Engineer: The target is a type II toxin-antitoxin system RelE/ParE family toxin from Coriobacteriales.

Target sequence: MDKLYATKKLEEICTDEKKCRRMRPDIAKGIKLRHNALETAYDLDDLTSLDLGGRWHQLHGNRKNQWAGKLTKNYRIIVEPINGSIKVTEIEKTTDKASAIKVISIEDYH

Starting minibinder sequence: MSLLEEFKETMLEAMENPEDLEARKRLVESAREASREIARAKGIPEGRHKPFFLRLVGREHAWARERAAQ

This is the structural model for those sequences.
């Protein structure tokens, strides 16, 4: 599953463990755990069902396409599956499968 | 060793080694392989493979959690 990042800063803290531990020691362990799950997942079902420590849950309302995973007691990582690299009137979907997941934000849920 | 037994073992390994990327990779691959094989053997239609996968994982996690608590 391809990974996308909303910002360059998010990409750096997710993919550079040393930089993450230096810049955000408060969430670095959580980031490693969630990012390992993102690295190994083939789809959203793999991520949400097999990364049990992540306690993944779907957000509500206008954020219902987004999912939150645990970093610490108060911090979450927000991701969004990217469906439909193809927008067509063709039959037989290839758009029903998420081909990528986007890291949207890190949020304080206290 | 069966695919289900391998999945159970990789689940325990990943739970005991949460930062180990390779343990998680083995877990994901074994879970998918076990689910596919069992669903196919049971004649589960493609449209019901996702609910089956989620149910299998939930059961094996509950089993693994109880084993770790012993």
């Amino acid at each position: 599953m391809d990974k996308l990042y909303a910002t360059k800063k998010l990409e750096e803290i997710c993919t550079d463990e040393k930089k993450c531990r230096r810049m955000r020691p408060d969430i670095a362990k959580g980031i490693k755990l969630r990012h390992n799950a993102l690295e190994t997942a083939y789809d959203l079902d793999d991520l949400t069902s097999l990364d049990l420590g992540g306690r993944w849950h779907q957000l509500h309302g206008n954020r219902k396409n987004q999912w939150a995973g645990k970093l610490t007691k108060n911090y979450r990582i927000i991701v969004e599956p990217i469906n439909g690299s193809i927008k067509v009137t063709e039959i037989e979907k290839t758009t029903d499968k998420a081909s990528a997941i986007k890291v949207i934000s890190i949020e304080d849920y206290h | 060793m069966s695919l289900l037994e391998e999945f159970k073992e990789t689940m325990l390994e990943a739970m005991e080694n949460p930062e180990d990327l390779e343990a998680r990779k083995r877990l994901v691959e074994s879970a998918r392989e076990a689910s596919r094989e069992i669903a196919r053997a049971k004649g589960i239609p493609e449209g019901r493979h996702k609910p089956f996968f989620l149910r299998l994982v939930g059961r094996e996690h509950a089993w693994a959690r109880e084993r770790a608590a012993q």

Analyst: All structures and effects on binding here are computed estimates, not measurements.

Engineer: Pick the right word for binding with A23K and K50H: stronger or weaker?

Analyst: Far weaker, in the prediction. Binder Ala23 has no steady contact, while Lys50 forms a salt bridge with target Asp45. The variant cannot be placed reliably. Losing that charge pair may contribute, but the two changes cannot be separated.

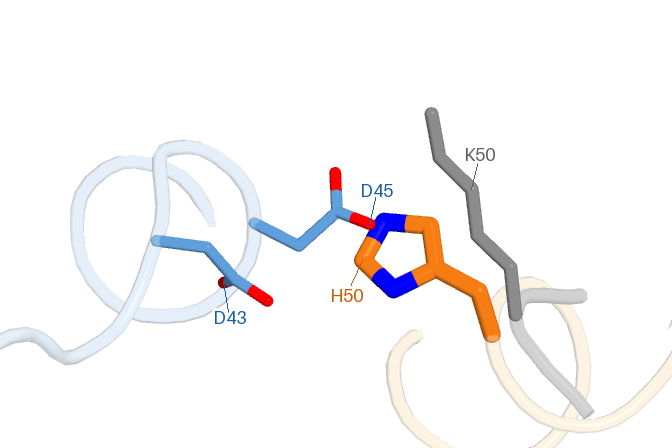
K50H overlaid on the earlier pose near target Asp43 and Asp45, with the old side chain gray, the new one orange and target residues blue. Throughout, dashed lines are the polar contacts of just the one model drawn; some don't hold up in repeat predictions, and the text doesn't count them.

Engineer: Up, down or flat: binding after P18E, E19G and E33R?

Analyst: Predicted to go down. In the binder's loop, Gly19 keeps the backbone hydrogen bond to target Asn36 but loses Glu19's packing against target Lys32 and Leu33. Glycine may also loosen the loop. Binder Glu18 rests on target Leu33, and binder position 33 stays out of contact.

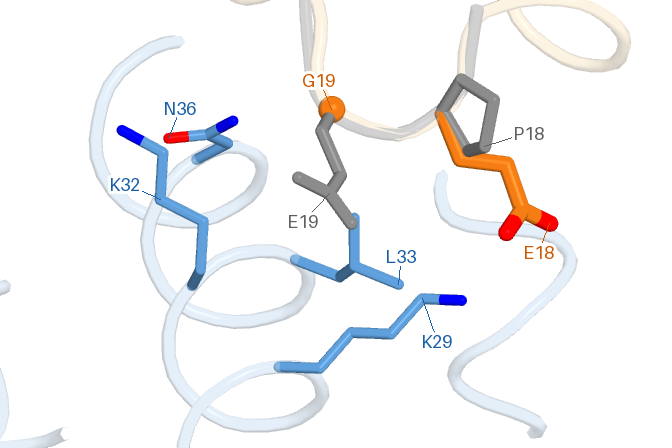
E19G and P18E with target Lys29, Lys32, Leu33 and Asn36.

Engineer: Should the combination of L21S, R24H and V28M be avoided?

Analyst: Yes, predicted binding drops. The pose shifts, and binder position 24 trades target Asn36, Ala37 and Thr40 for Asp51, Leu52 and Gly53. Binder Ser21 hydrogen-bonds to target Asn36, and the longer Met28 reaches target Ala37 and Ala41. These gains apparently fail to offset losses such as binder Arg32's salt bridge to target Asp43.

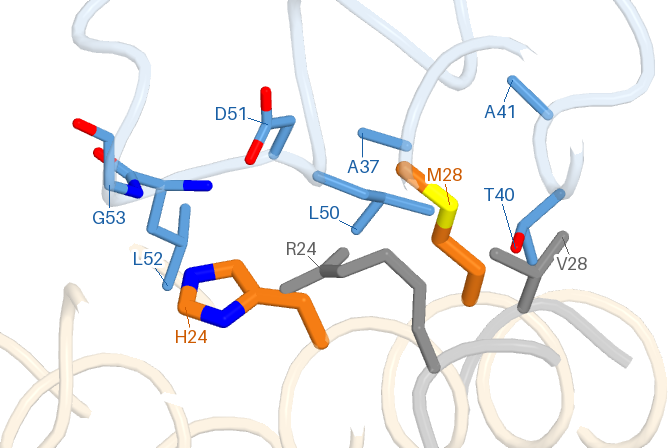
V28M and R24H with target Ala37, Thr40, Ala41 and Leu50 through Gly53.

Engineer: Do P18Q, K50Q and A62E tend to improve or spoil binding?

Analyst: They are predicted to spoil it badly. Binder Gln50 swaps the salt bridge with target Asp45 for a hydrogen bond to Asp46. Binder Gln18 gains a backbone hydrogen bond with target Asn36, and the new Glu62 makes no lasting contact. Binder Leu27 and Val28 come away from target Leu50 and Tyr42, respectively, which may add to the cost.

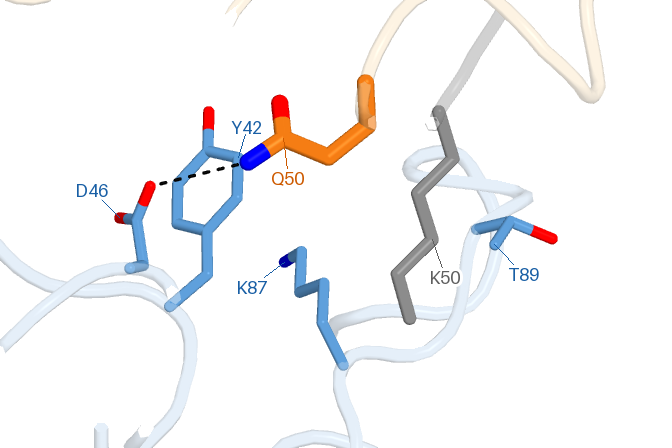
K50Q with the old binder overlaid on the new pose, beside target Tyr42, Asp46, Lys87 and Thr89.

Engineer: Hypothetically, would E19Q, A31I and R32F make binding worse or better?

Analyst: Much worse, as modelled, with no dependable pose. Phenylalanine cannot replace binder Arg32's salt bridges to target Asp43 and Asp46. Isoleucine might crowd the spot where binder Ala31 meets target Leu50, and binder Gln19 removes a negative charge near target Lys32.

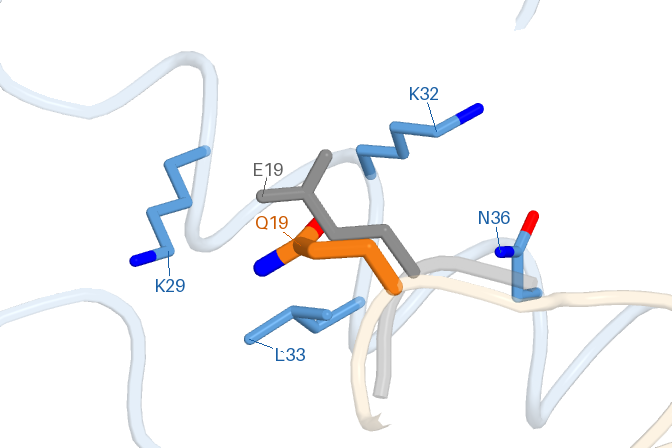
E19Q overlaid on the earlier pose, with target Lys29, Lys32, Leu33 and Asn36.

Engineer: What's the likely effect of P18K, E19A and L21I?

Analyst: A large predicted loss in binding. All three original binder residues lie against or near target Asn36, so the changes may disturb that patch together. The variant's placement is too uncertain to show new contacts.

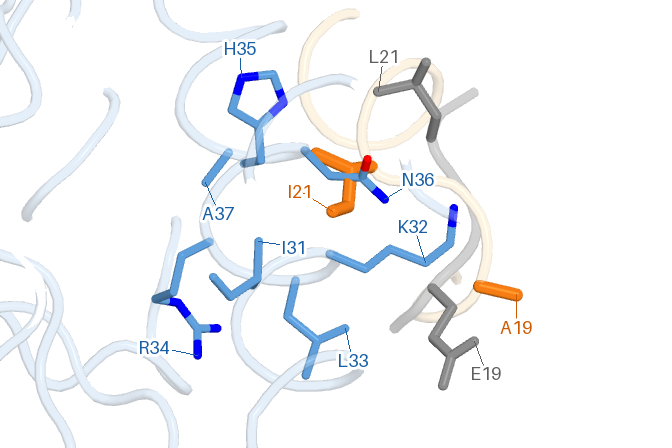
E19A and L21I overlaid on the earlier pose, along target Ile31 through Ala37.

Engineer: Stronger or weaker with K50Y and H61M?

Analyst: Much weaker is the prediction, and no clear pose emerges. Tyrosine lacks the charge that pairs binder Lys50 with target Asp45, and methionine replaces the binder ring resting on target Leu52. Either could matter.

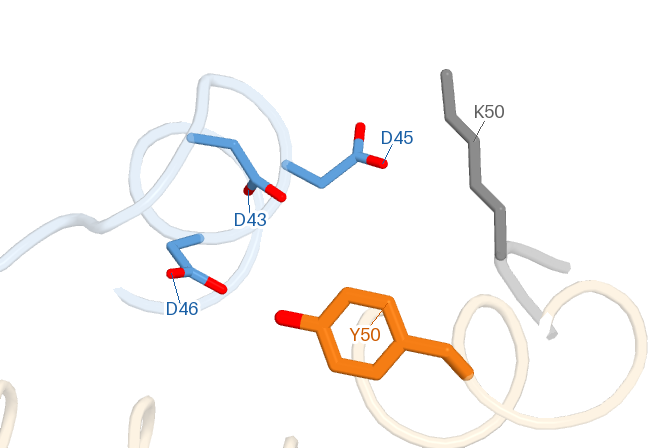
K50Y overlaid on the earlier pose, with target Asp43, Asp45 and Asp46.

Engineer: Is binding up, down or flat after F7Y, E19D and L54Y?

Analyst: Sharply down in the prediction, with no reliable placement. Binder Phe7 only grazes target Leu50 beforehand. The shorter binder Asp19 keeps its charge but may not reach target Lys32 and Leu33, while tyrosine may be too bulky where binder Leu54 meets target Asp45.

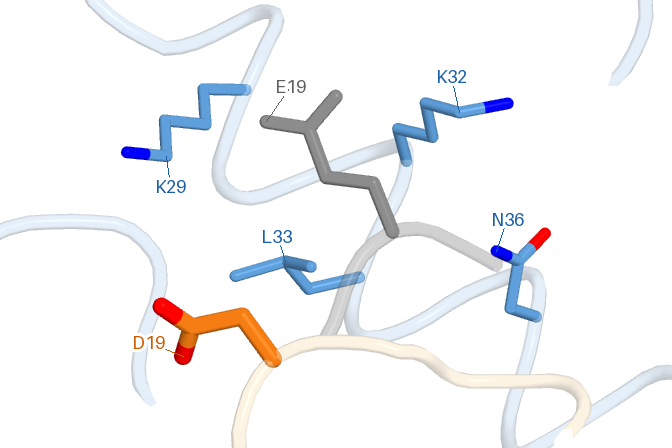
E19D overlaid on the earlier pose, with target Lys29, Lys32, Leu33 and Asn36.

Engineer: Should A34I with K50H be avoided?

Analyst: Yes, expected binding falls steeply, and the pose is unresolved. Binder Ala34 has no steady target contact, so isoleucine might disturb the binder's own packing. Histidine, mostly neutral, is unlikely to keep the salt bridge to target Asp45. The starting sequence remains the best design so far.

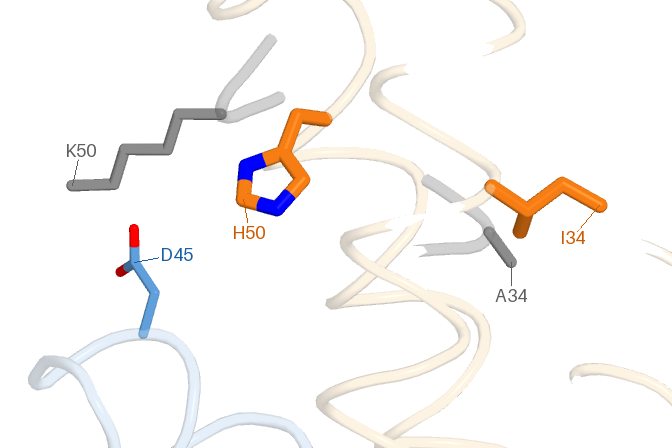
K50H and A34I overlaid on the earlier pose, with target Asp45.

Engineer: Do P18R, R24Y and K50H improve or spoil binding?

Analyst: They improve predicted binding, and all three carry forward. The pose shifts. Binder Arg18 gains a backbone hydrogen bond with target Asn36, while Tyr24 gives up arginine's wider contacts and leans on target Thr40. Binder His50 leaves target Asp45 to hydrogen-bond with Asp43 and lie against Asp46. The old salt bridge is therefore dispensable in this setting. Since K50H also appears in two much weaker variants, its value probably depends on the accompanying changes.

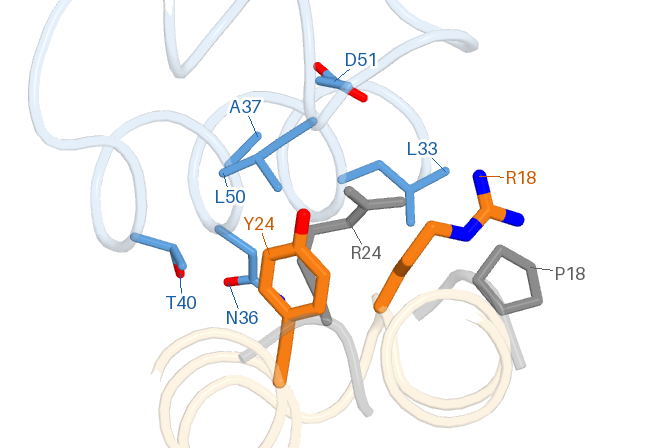
R24Y and P18R with target Leu33, Asn36, Ala37, Thr40, Leu50 and Asp51.

Engineer: Would adding E9Y, S30E and G58P make binding worse or better?

Analyst: Far worse, as computed. None of these binder positions holds a target contact before or after. Proline may distort the third helix, which would fit the shifted pose and binder His50 losing its hydrogen bond to target Asp43. Binder Glu19 also ends up near the like-charged target Glu17.

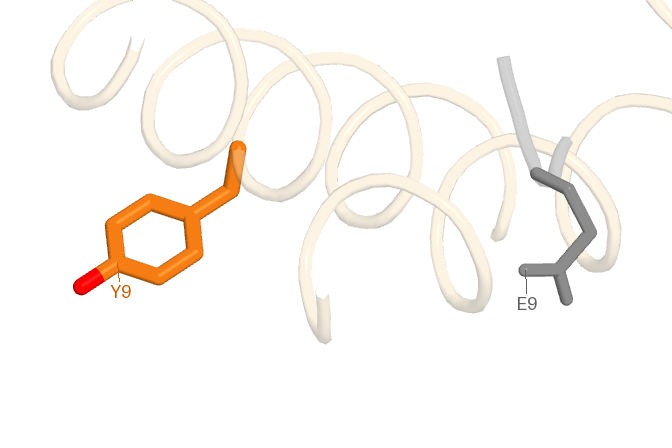
E9Y with the old binder overlaid on the new pose and no target residue close enough to draw.

Engineer: What's the likely effect of Y24R and H49G?

Analyst: A large loss in modelled binding, with a different pose. Binder Tyr24 rests on target Thr40, but the restored arginine finds no steady partner. Binder position 49 has none either way, though glycine could weaken its helix, so the reversal alone cannot be blamed.

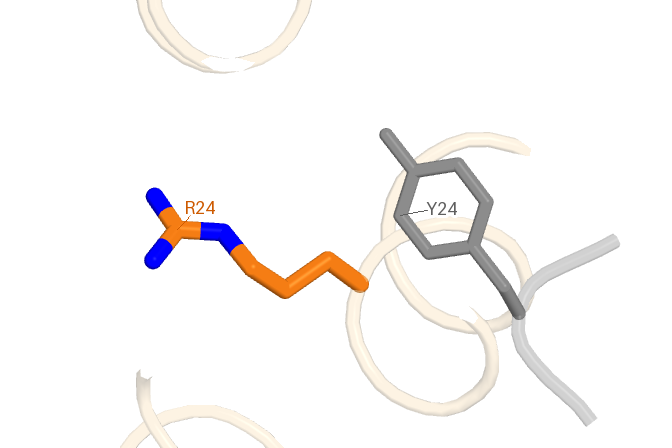
Y24R with the old binder overlaid on the new pose and no target residue within drawing range.

Engineer: Pick the word for Y24F, E29F and L54P: stronger or weaker?

Analyst: Weaker, by prediction. Binder Phe24 still meets target Thr40 and adds Leu50. However, binder Phe29 loses glutamate's hydrogen bond to target Tyr42, and Pro54 only brushes target Asp46 and Ser49, where leucine sits against Asp45 and Asp46. Proline may also strain the helix.

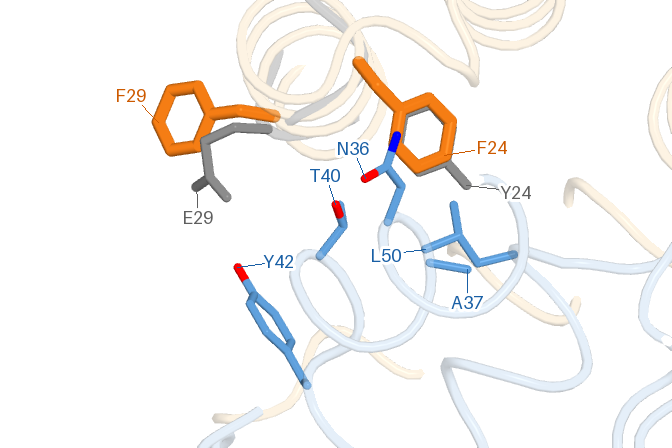
Y24F and E29F with target Asn36, Ala37, Thr40, Tyr42 and Leu50.

Engineer: Up, down or flat after E19M, D20E and E29I?

Analyst: Predicted binding is far down, with no trustworthy pose. In the best design so far, binder Glu19 forms a salt bridge with target Lys29, and binder Glu29 hydrogen-bonds to target Tyr42. Hydrophobic replacements presumably forfeit both. Binder Asp20 only skims target Asn36.

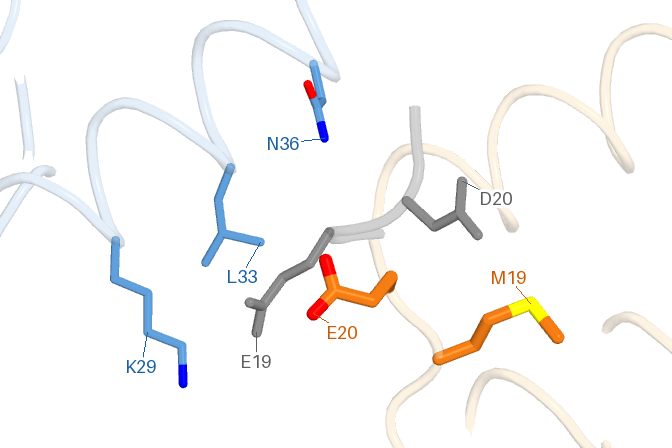
E19M and D20E overlaid on the earlier pose, with target Lys29, Leu33 and Asn36.

Engineer: Should E60Y with A62E be avoided?

Analyst: No, the pair boosts predicted binding and carries forward. Neither binder position has a steady target contact before or after, so the contacts do not explain the gain.

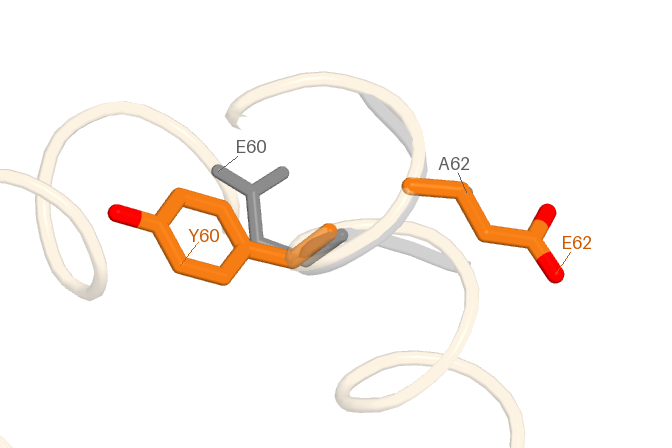
E60Y and A62E, with no target residue near enough to draw.

Engineer: Do V28L, L54V and V57A tend to improve or spoil binding?

Analyst: They are expected to spoil it severely. Binder Leu28 retains target Thr40 and Leu50, but the smaller Val54 loses target Asp46, and Ala57 scarcely reaches target Ser49 and Leu50. Hydrogen bonds from binder Glu19 to target Asn36 and binder His61 to target Ser49 also disappear. The third helix may need the lost bulk to sit snugly.

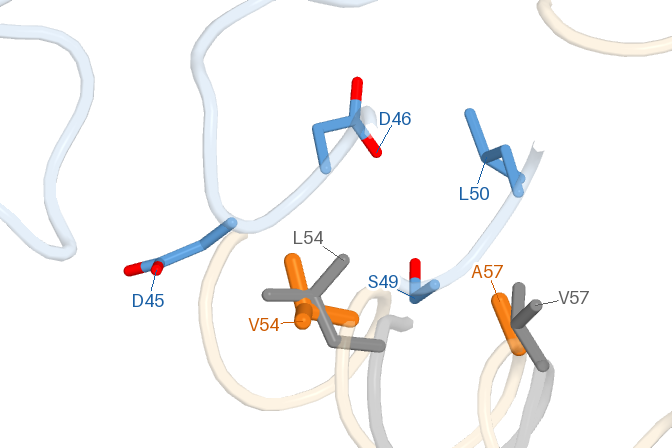
L54V and V57A with target Asp45, Asp46, Ser49 and Leu50.

Engineer: Hypothetically, would D20G, E29Q and F53V make binding worse or better?

Analyst: Much worse in the prediction, with the placement uncertain. Valine may fall short of target Leu50, which binder Phe53 contacts, and glycine may loosen the binder loop near target Asn36. Binder Gln29 could in principle still hydrogen-bond to target Tyr42.

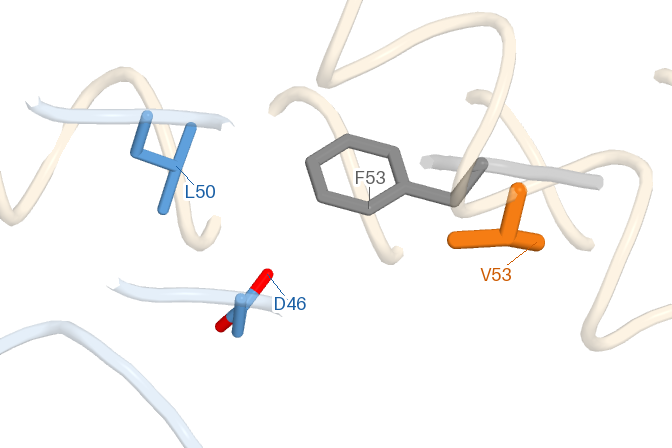
F53V overlaid on the earlier pose, with target Asp46 and Leu50.

Engineer: Which design is best overall?

Analyst: The one carrying P18R, R24Y, K50H, E60Y and A62E. It is predicted to bind far better than the start, with a confidently modelled interface.

Final sequence: MSLLEEFKETMLEAMENREDLEAYKRLVESAREASREIARAKGIPEGRHHPFFLRLVGRYHEWARERAAQ

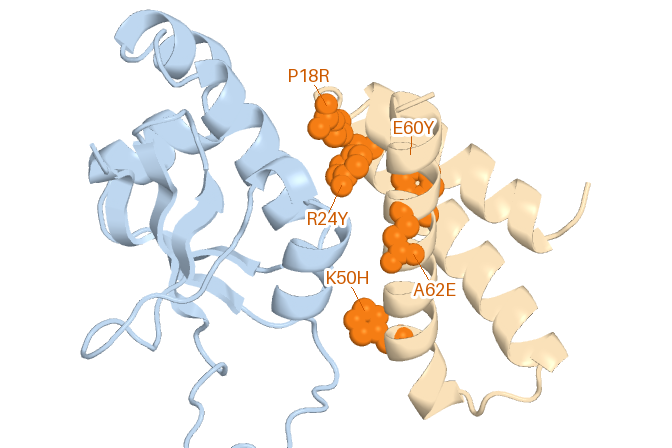
The final complex, with the target pale blue, the binder pale orange and side chains that differ from the start as orange spheres.

Engineer: What does this target want from a binder?

Analyst: The predictions favor hydrophobic cover for target Leu50, supplied by binder Met15, Val28, Phe53 and Val57. At the neighboring acidic patch, they favor binder Arg32 pairing with target Asp46, His50 hydrogen-bonding to target Asp43, and a leucine at binder position 54 against target Asp45 and Asp46.

Around that core, they favor a binder loop whose Arg18 and Glu19 make backbone hydrogen bonds with target Asn36, with the glutamate also pairing with target Lys29. Binder Leu21 and the aromatic Tyr24 cover the target helix from Asn36 to Thr40. Binder Glu29 and His61 add hydrogen bonds to target Tyr42 and the Ser49 backbone, respectively. Binder Tyr60 and Glu62 are favored as a pair despite lacking steady contacts.

Because every trial combines changes, these preferences are inferences. The predictions argue against replacing binder Glu19 or Glu29, removing Arg32's charge, shrinking binder positions 53, 54 and 57, or putting proline in the third helix.